Reading a nanobody interface on a hexapeptide transferase

The surface covered by this nanobody consists of a stretch of helix and several neighbouring loops on a hexapeptide transferase from Pseudomonadota. Every structure and change in binding described here comes from computation, and none is measured.

The target, which may be one domain of the enzyme, is: MPVLHGDEHIRRLREEENYQDAFVAIGSNRLREKLAGKAVSQGYRLVNAISPLAVISPSVRLGGGIAIMAGATINADSAIGDLAIINTGATVDHDCRIGRAVHIAPQCGLAGNVTVGDGSMLGIGCKVIPEQSIGNNVVLGAGSVVIASIPDGVTAVGVPARIIRQ

The starting nanobody is: EVQLLESGGGLVQPGGSLRLSCAASGRSVSFYNMAWFRQAPGKERELVSEILLAGLTVYADSVKGRFTISRDNSKNTLYLQMNSLKPEDTAVYYCNALLQRAGDDDDYWGQGTLVTVSS

Predicted complex (target, then binder):
């Protein structure tokens, strides 16, 4: 049973012992949170979707309802918030804090001690140098290189990343 | 492995409150997505609420605003505070612990505690 984007992804079901599992496979962070709430309201148990081809250090704390795609690497002592997506080939180095419903798009690279606030979206191929904080509900454009901390609620793009919308 | 033991059930009048506890042993509740399920006589077991591993809480529509899930890592215990109880809340309530990592799935259940809401 394939997992597809859209509202129908709530219906990826496995019936066992009188309950049903669900995973919300939606790229939009806000919509994903909304549909996760809907799935539980309809009696589904939220589950993780973790590729066997991901490499996750044993010390990593994983949230619930998360997706970790093939080729993703998560190094020691990092924490991944509920409903987060760590997409194909992304790397999250040691001691990172990834917030709730964050989307780390394919091929992103986060160095050590990076914090990404709730709801933020890092576009494909973004790079973040060590110890930077990315705020809540930030959008980073594809290929952006973050060399300084980014405040909540902004859109930033470029090399180096610069705020283009507040 | 984790063992789960529910307590706090009983008989209560409509509008009353109960607090259910689920004491865990063997492993910390902080490793699991924790949930409460319930099963009324003649009905299928249904999800009541869950607290995801990193702390997000979600609720079935039928209990939202009335029930509160929480956990206390220092006491290794999951709680369900049930307020404004209704006869339709009558059921056996089960504690559940779920952990899914690549290659490892752990799904543990308690034996349940009976809640009866009756005039």
């Amino acid at each position: 049973m394939p997992v597809l984007h859209g509202d129908e992804h709530i219906r990826r079901l496995r019936e066992e012992e009188n309950y049903q599992d669900a995973f919300v496979a939606i790229g939009s962070n806000r919509l994903r949170e909304k549909l996760a709430g809907k799935a539980v309201s309809q009696g589904y148990r939220l589950v993780n979707a973790i590729s066997p081809l991901a490499v996750i250090s044993p010390s990593v704390r994983l949230g619930g309802g998360i997706a970790i795609m093939a080729g993703a690497t998560i190094n020691a002592d990092s924490a991944i918030g509920d409903l987060a997506i760590i997409n194909t080939g992304a790397t999250v180095d040691h001691d990172c804090r990834i917030g709730r419903a964050v989307h780390i798009a394919p091929q992103c690279g986060l160095a050590g001690n990076v914090t990404v606030g709730d709801g933020s979206m890092l576009g494909i191929g973004c790079k973040v140098i060590p110890e930077q904080s990315i705020g809540n509900n930030v959008v980073l454009g594809a290929g952006s290189v973050v060399i300084a901390s980014i405040p909540d609620g902004v859109t930033a793009v470029g090399v180096p990343a610069r705020i283009i919308r507040q | 492995e984790v063992q789960l033991l529910e307590s706090g059930g009983g008989l209560v009048q409509p509008g009353g409150s109960l607090r259910l506890s689920c004491a865990a042993s063997g492993r910390s509740v902080s490793f699991y997505n924790m949930a409460w399920f319930r099963q009324a006589p003649g009905k299928e077991r249904e999800l009541v609420s869950e607290i995801l591993l990193a702390g997000l809480t979600v609720y079935a529509d039928s209990v939202k605003g009335r029930f509160t899930i929480s956990r206390d890592n220092s006491k290794n215990t999951l709680y369900l505070q049930m307020n404004s109880l209704k006869p339709e809340d009558t059921a056996v309530y089960y504690c559940n612990a779920l952990l899914q990592r690549a290659g490892d799935d752990d799904d543990y259940w308690g034996q349940g505690t009976l809640v009866t809401v009756s005039s």

Residues are numbered sequentially along each chain, without an antibody numbering scheme. CDR1, CDR2 and CDR3 are the binder's variable loops. Each mutant is compared with the parent sequence, meaning the best design so far.

1. Are Glu50→Asp in CDR2 and Asn96→Asp in CDR3 together affinity-enhancing, affinity-reducing or affinity-neutral? Affinity-neutral, the model predicts, so the parent sequence stays. Glu50 forms a salt bridge with target Arg45 and a hydrogen bond to the backbone of target Leu46, whereas the shorter Asp hardly reaches either. Meanwhile, Asp96 turns Asn96's hydrogen bond to Arg45 into a salt bridge. The loss and gain may cancel.

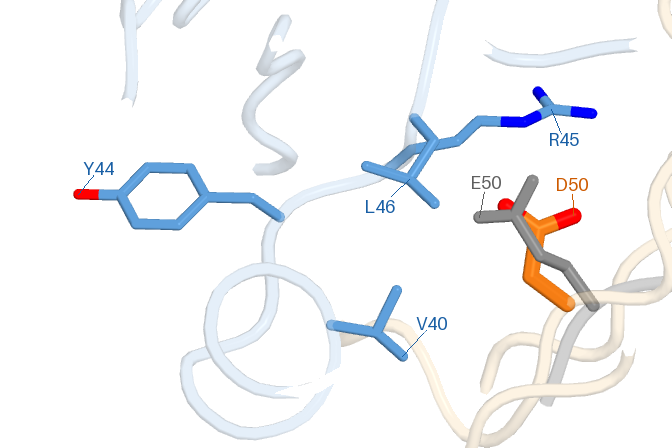
Glu50→Asp, with the old side chain in gray, the new one in orange, and target Val40, Tyr44, Arg45 and Leu46 in blue. These views use one predicted model apiece and draw its polar contacts as dashes; the text counts only contacts that most of the models share.

2. With Leu52→Pro in CDR2, does the binder still hold onto the target as well as before? Yes, and it is predicted to hold better. Leu52 lies against target Gly64 and Asp82, while Pro rests on Gly63. Binder Asn33 gains hydrogen bonds to the backbone of target Leu62 and Gly63, although binder Phe37 and Leu53 lose some packing. A more compact residue may let the backbone of this target loop come within reach. Pro52 is carried forward.

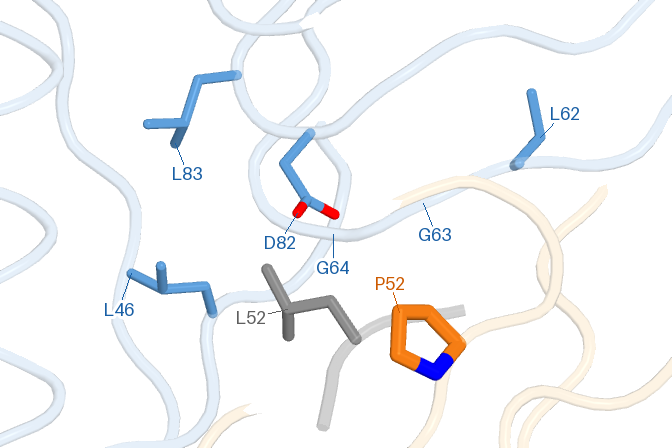
Leu52→Pro beside target Leu62, Gly63, Gly64 and Asp82.

3. How would you classify Val58→Leu in CDR2 with Gly103→Asp in CDR3: enhancing, neutral or detrimental? Enhancing, by prediction, and both enter the parent sequence. Leu, like Val, packs against Val40 on the target helix, and its extra reach may suit that nonpolar spot. Gly103 only grazes the target, and Asp103 makes no lasting contact. The contacts do not show which mutation helps.

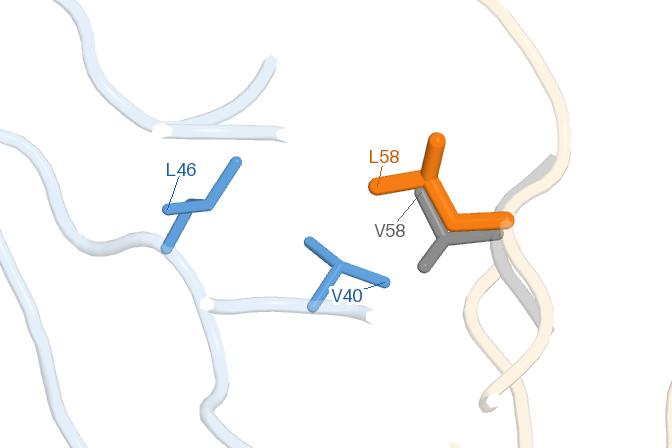
Val58→Leu near target Val40 and Leu46.

4. Which way does affinity move with Tyr32→Phe in CDR1 and Gln100→Arg in CDR3? Sharply down in the prediction, so neither is kept. Position 32 has no stable target contact with either ring. Binder Arg100 gives up Gln's hydrogen bonds to target Asn48, bonding instead to the backbone of Leu46 and Gly63 and lying along Leu62 to Gly64. Two other hydrogen bonds disappear, from binder Asn33 to target Gly63 and from binder Leu56 to target Asp82. Those losses may matter, but neither mutation can be blamed alone.

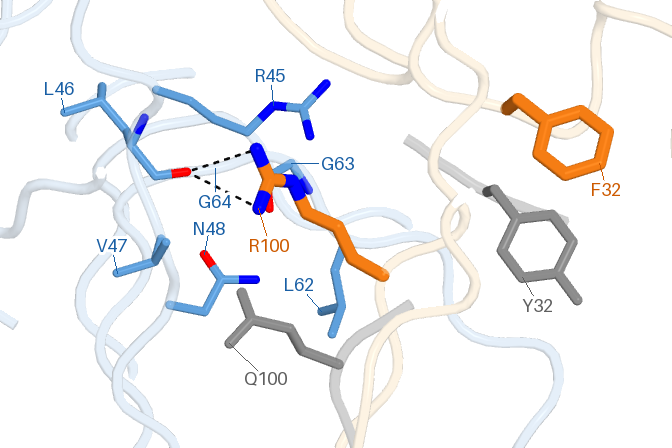
Gln100→Arg, made with Tyr32→Phe, near target Leu46, Asn48 and Leu62 to Gly64.

5. Does a mutant with Pro52→Arg and, in CDR3, Ala102→Gly keep its grip? No, its predicted grip is weaker, and the parent sequence stands. Arg52 replaces Pro's faint contacts with packing on target Gly64 and a salt bridge to Asp82, while Gly102 trims an already marginal contact. However, binder Asn33 loses both hydrogen bonds to the target backbone. A long side chain at 52 may cost more than its salt bridge earns.

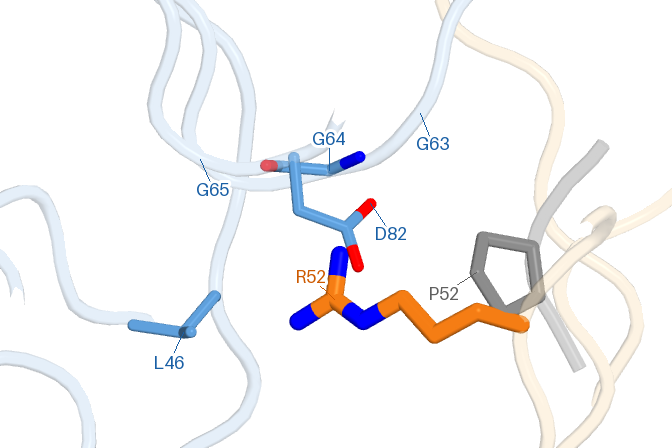
Pro52→Arg beside target Gly63, Gly64 and Asp82.

6. Is Pro52→Gly with Leu98→Val in CDR3 enhancing, neutral or detrimental? Strongly detrimental in the model, which cannot place this mutant reliably, so both are dropped. In the parent sequence, Leu98 packs against target Arg45, and Pro52 just brushes Gly63 and Asp82. Val is shorter and Gly loosens the backbone, but there are no trustworthy new contacts to tell which matters.

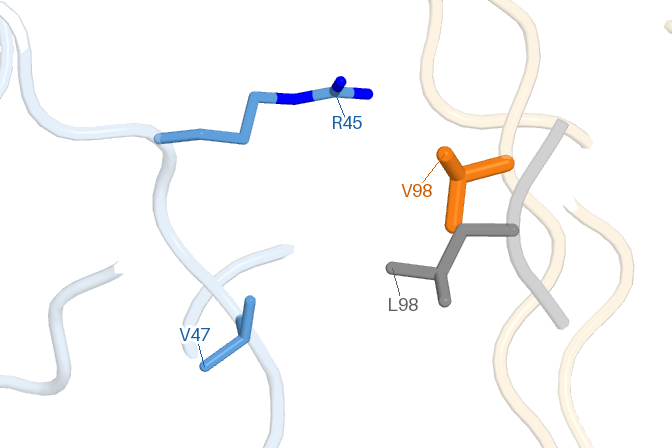
Leu98→Val near target Arg45 and Val47.

7. Where does Pro52→Gly with Gln100→Arg belong: affinity-enhancing, affinity-reducing or affinity-neutral? It is predicted to enhance affinity, and this pair joins the parent sequence. The binder shifts, with Gly52 scarcely touching target Asp82. Binder Arg100 leaves Gln's partner, target Asn48, to lie along Leu62 to Gly64, hydrogen-bonding to the backbone of Leu46 and pairing backbone to backbone with Leu62. It also sits near the like charge of target Arg45, but binder Glu50 gains a salt bridge to that residue. Both mutations have appeared in poorer mutants, so their value seems to depend on their company.

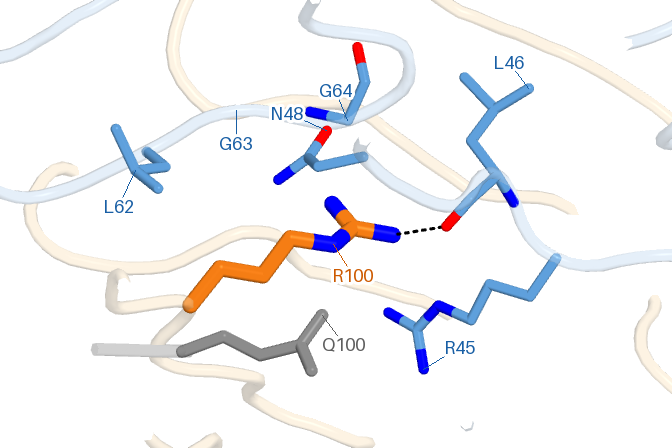
Gln100→Arg near target Arg45, Leu46, Asn48 and Leu62 to Gly64, with the old binder laid onto the new pose.

8. Does the binder hold on as well with Ala35→Glu in CDR1 and Leu56→Tyr in CDR2? No, it is predicted to hold far less well, and both are discarded. Ala35 lies at the edge of target Arg45, while Leu56 packs against target Asp82, Leu83 and Arg100 and hydrogen-bonds to Asp82 through its backbone. No dependable bound structure emerges for the mutant. Either larger side chain could be crowding the interface.

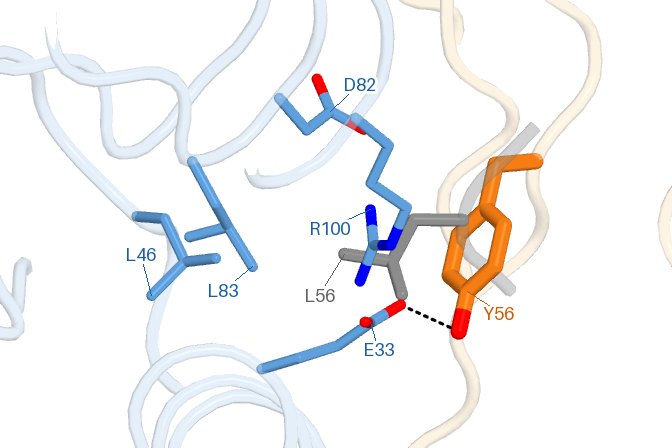
Leu56→Tyr near target Asp82, Leu83 and Arg100.

9. What is the effect of Ser30→Asp in CDR1 with Leu98→Pro? Strongly detrimental to computed affinity, leaving the parent sequence unchanged. Asp30 turns a glancing contact with target Arg61 into a salt bridge. Pro98, though, loses most of Leu's packing on target Arg45, and binder Asn33 and Ala54 lose contacts too. Both mutants that replace Leu98 fare badly, suggesting that its packing matters, although each carries a second mutation.

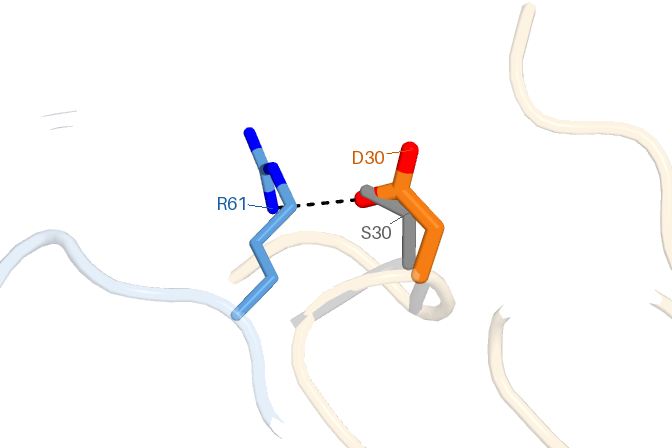
Ser30→Asp beside target Arg61, with the old binder laid onto the new pose.

10. Do Leu58→Arg and Ala102→Ser raise affinity, lower it or leave it alone? They greatly lower predicted affinity and are not kept. Leu58 now nestles against target Ala36, Val40 and Leu46, and Ala102 against target Ile56. Both mutations put polar groups on nonpolar surfaces, a plausible cause, though the mutant's position is too uncertain to yield contacts.

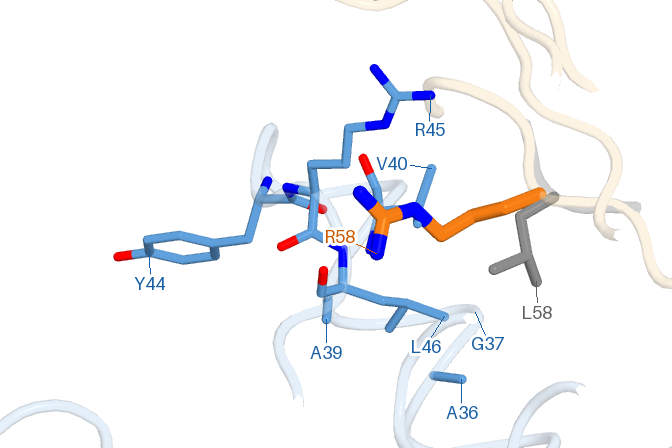
Leu58→Arg near target Ala36, Val40 and Leu46, with the mutant laid onto the earlier design's pose.

11. Does the Leu58→Trp mutant hold the target as firmly as its parent? No, the modelled hold is much weaker, so Leu stays. Trp keeps the packing on target Val40 but loses Ala36 and Leu46. Being hydrophobic is apparently not enough, as the broad, rigid ring seems to fit this patch less well than Leu.

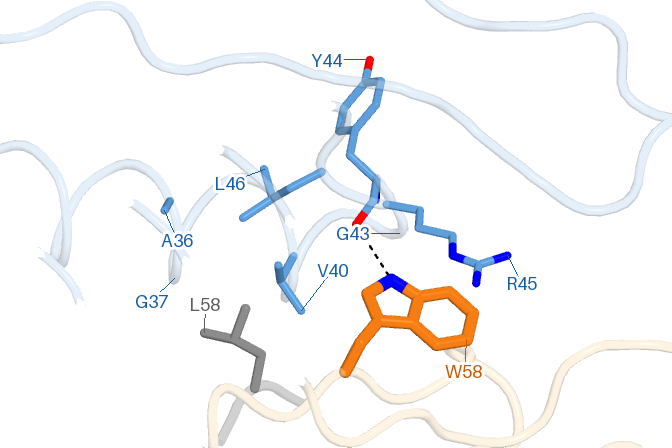
Leu58→Trp near target Ala36, Val40 and Leu46.

12. How should the reversal Arg100→Gln be classified? As strongly detrimental in the prediction, so binder Arg100 remains. Gln returns to target Val47 and Asn48, abandoning the Leu46 hydrogen bond and the contacts along Leu62 to Gly64. Binder Ala54 and Gly55 also lose contacts around target Gly81 and Asp82. This single mutation shows that, with Gly52 present, the model much prefers Arg to Gln.

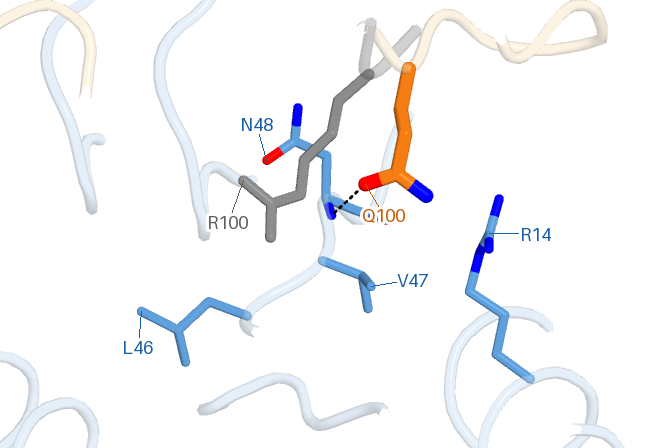
Arg100→Gln near target Leu46, Val47 and Asn48, with the old binder laid onto the new pose.

13. Is Ser30→Asp with Arg100→Met affinity-enhancing, affinity-reducing or affinity-neutral? Affinity-reducing, as computed, and neither is adopted. Asp30 finds no steady partner this time. Met keeps the backbone pairing and packing with target Leu62 and removes the like charge near Arg45. It loses the Leu46 hydrogen bond and the packing on Gly63 and Gly64, which may outweigh that relief, though Asp30 could contribute.

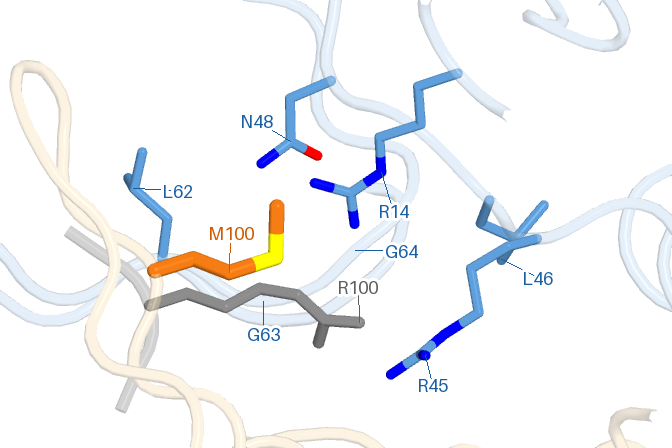
Arg100→Met near target Arg45, Leu46 and Leu62 to Gly64.

14. Does the hold survive Glu50→Trp with Asn96→Ser? No, it is expected to be far weaker, and the parent sequence is retained. The binder shifts as Trp50 packs against target Leu46, Gly64 and Asp82. Target Arg45 loses both its salt bridge to Glu50 and its hydrogen bond to Asn96, since Ser makes no regular contact. In the first mutant Arg45 keeps an acidic partner, which may explain the difference.

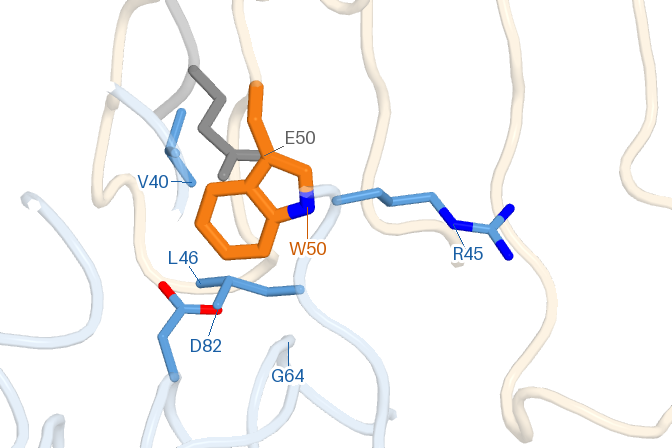
Glu50→Trp among target Arg45, Leu46, Gly64 and Asp82.

15. Would you call Leu56→Ala enhancing, neutral or detrimental? It is predicted to be highly detrimental, with no convincing bound arrangement, so Leu stays. Ala could still offer a backbone hydrogen bond to target Asp82, but it lacks the carbons that Leu spreads over target Asp82, Leu83 and Arg100. That packing probably helps anchor CDR2.

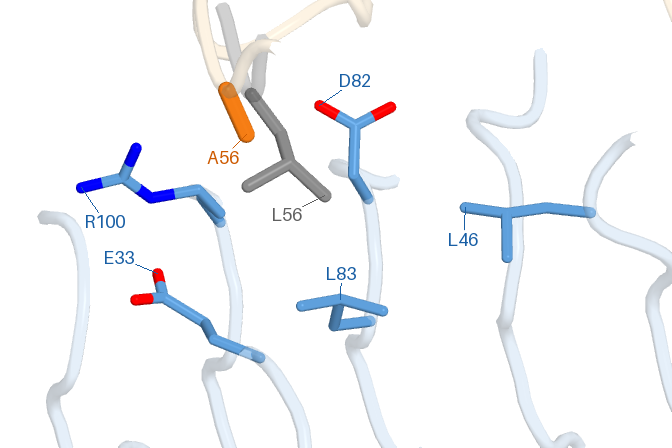
Leu56→Ala near target Asp82, Leu83 and Arg100, with the mutant laid onto the earlier design's pose.

16. Into which affinity category do Phe31→Tyr in CDR1 and Arg100→Lys fall? Roughly neutral in the prediction, so the parent sequence continues. Tyr keeps Phe's packing and backbone hydrogen bond with target Arg61. Lys reproduces Arg's hydrogen bonds to target Leu46 and Leu62 and its packing along Leu62 to Gly64. A long chain ending in a positively charged hydrogen-bond donor seems to be what serves here.

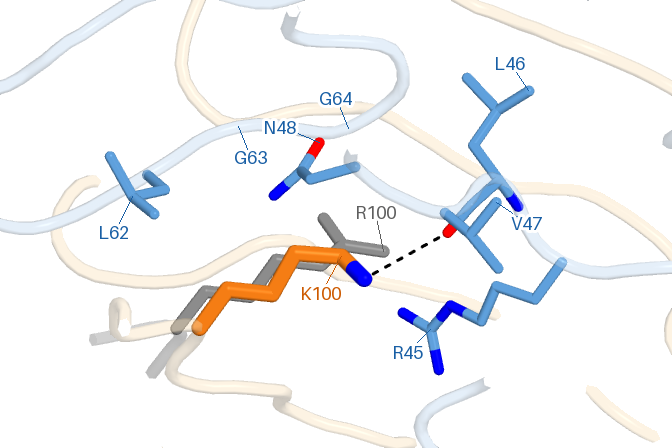
Arg100→Lys near target Leu46 and Leu62 to Gly64.

17. With Leu56→Tyr alone, does the binder hold on as well as before? No, the predicted hold is far poorer, and the mutation is rejected. The model finds no reliable placement to replace Leu's contacts with target Asp82, Leu83 and Arg100. Tyr is thus damaging even without Glu35. Since Ala also fares badly, the site appears to need Leu's intermediate size and shape.

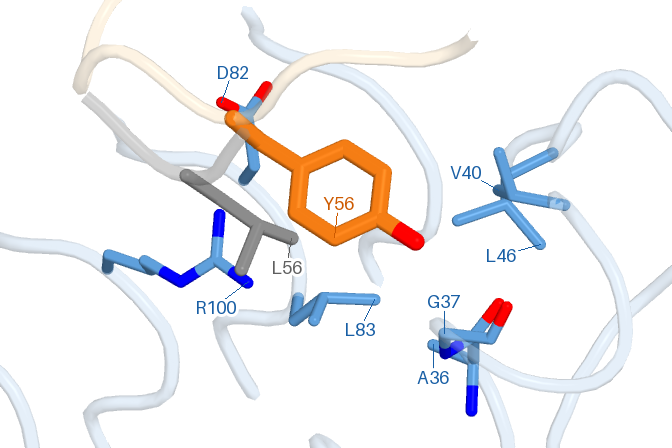
Leu56→Tyr near target Leu46, Asp82, Leu83 and Arg100.

The best design overall is mutant 7, which carries Leu52→Gly, Val58→Leu, Gln100→Arg and Gly103→Asp relative to the start. Its interface is modelled with confidence, and it is predicted to bind far better than the starting nanobody.

Its sequence is: EVQLLESGGGLVQPGGSLRLSCAASGRSVSFYNMAWFRQAPGKERELVSEIGLAGLTLYADSVKGRFTISRDNSKNTLYLQMNSLKPEDTAVYYCNALLRRADDDDDYWGQGTLVTVSS

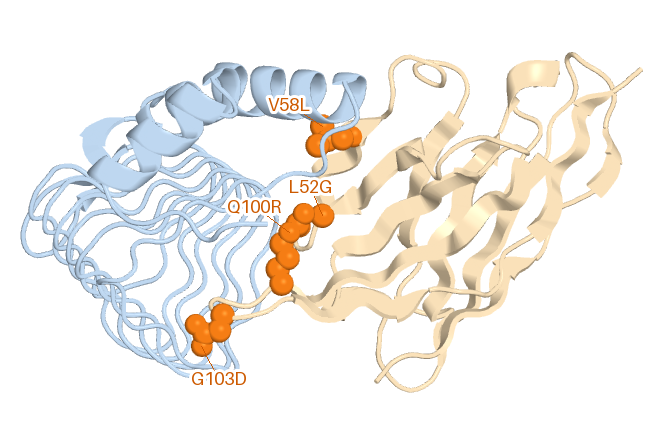
The final complex, with the target in pale blue, the binder in pale orange and the side chains that differ from the start as orange spheres.

The predictions favor a binder with two well-fitted leucines: Leu56 against target Asp82, Leu83 and Arg100, and Leu58 against target Ala36, Val40 and Leu46. The backbone of binder residues 53 to 56 supplies hydrogen bonds to target Asp82. Target Arg45 appears to want an acidic partner, provided by binder Glu50, with Asn96 and Leu98 alongside. Along the target loop from Arg61 to Gly64, the predictions favor an aromatic residue at binder position 31 and Arg or Lys at 100, combined with Gly at 52.

They disfavor aromatic bulk at 56 or 58 and shortening 56 to Ala. Less certainly, because the mutations come in pairs, they disfavor charge at 58, a long side chain at 52, replacing Leu98, and stripping target Arg45 of its polar partners. A new salt bridge does not ensure a predicted gain when hydrogen bonds and packing are lost elsewhere.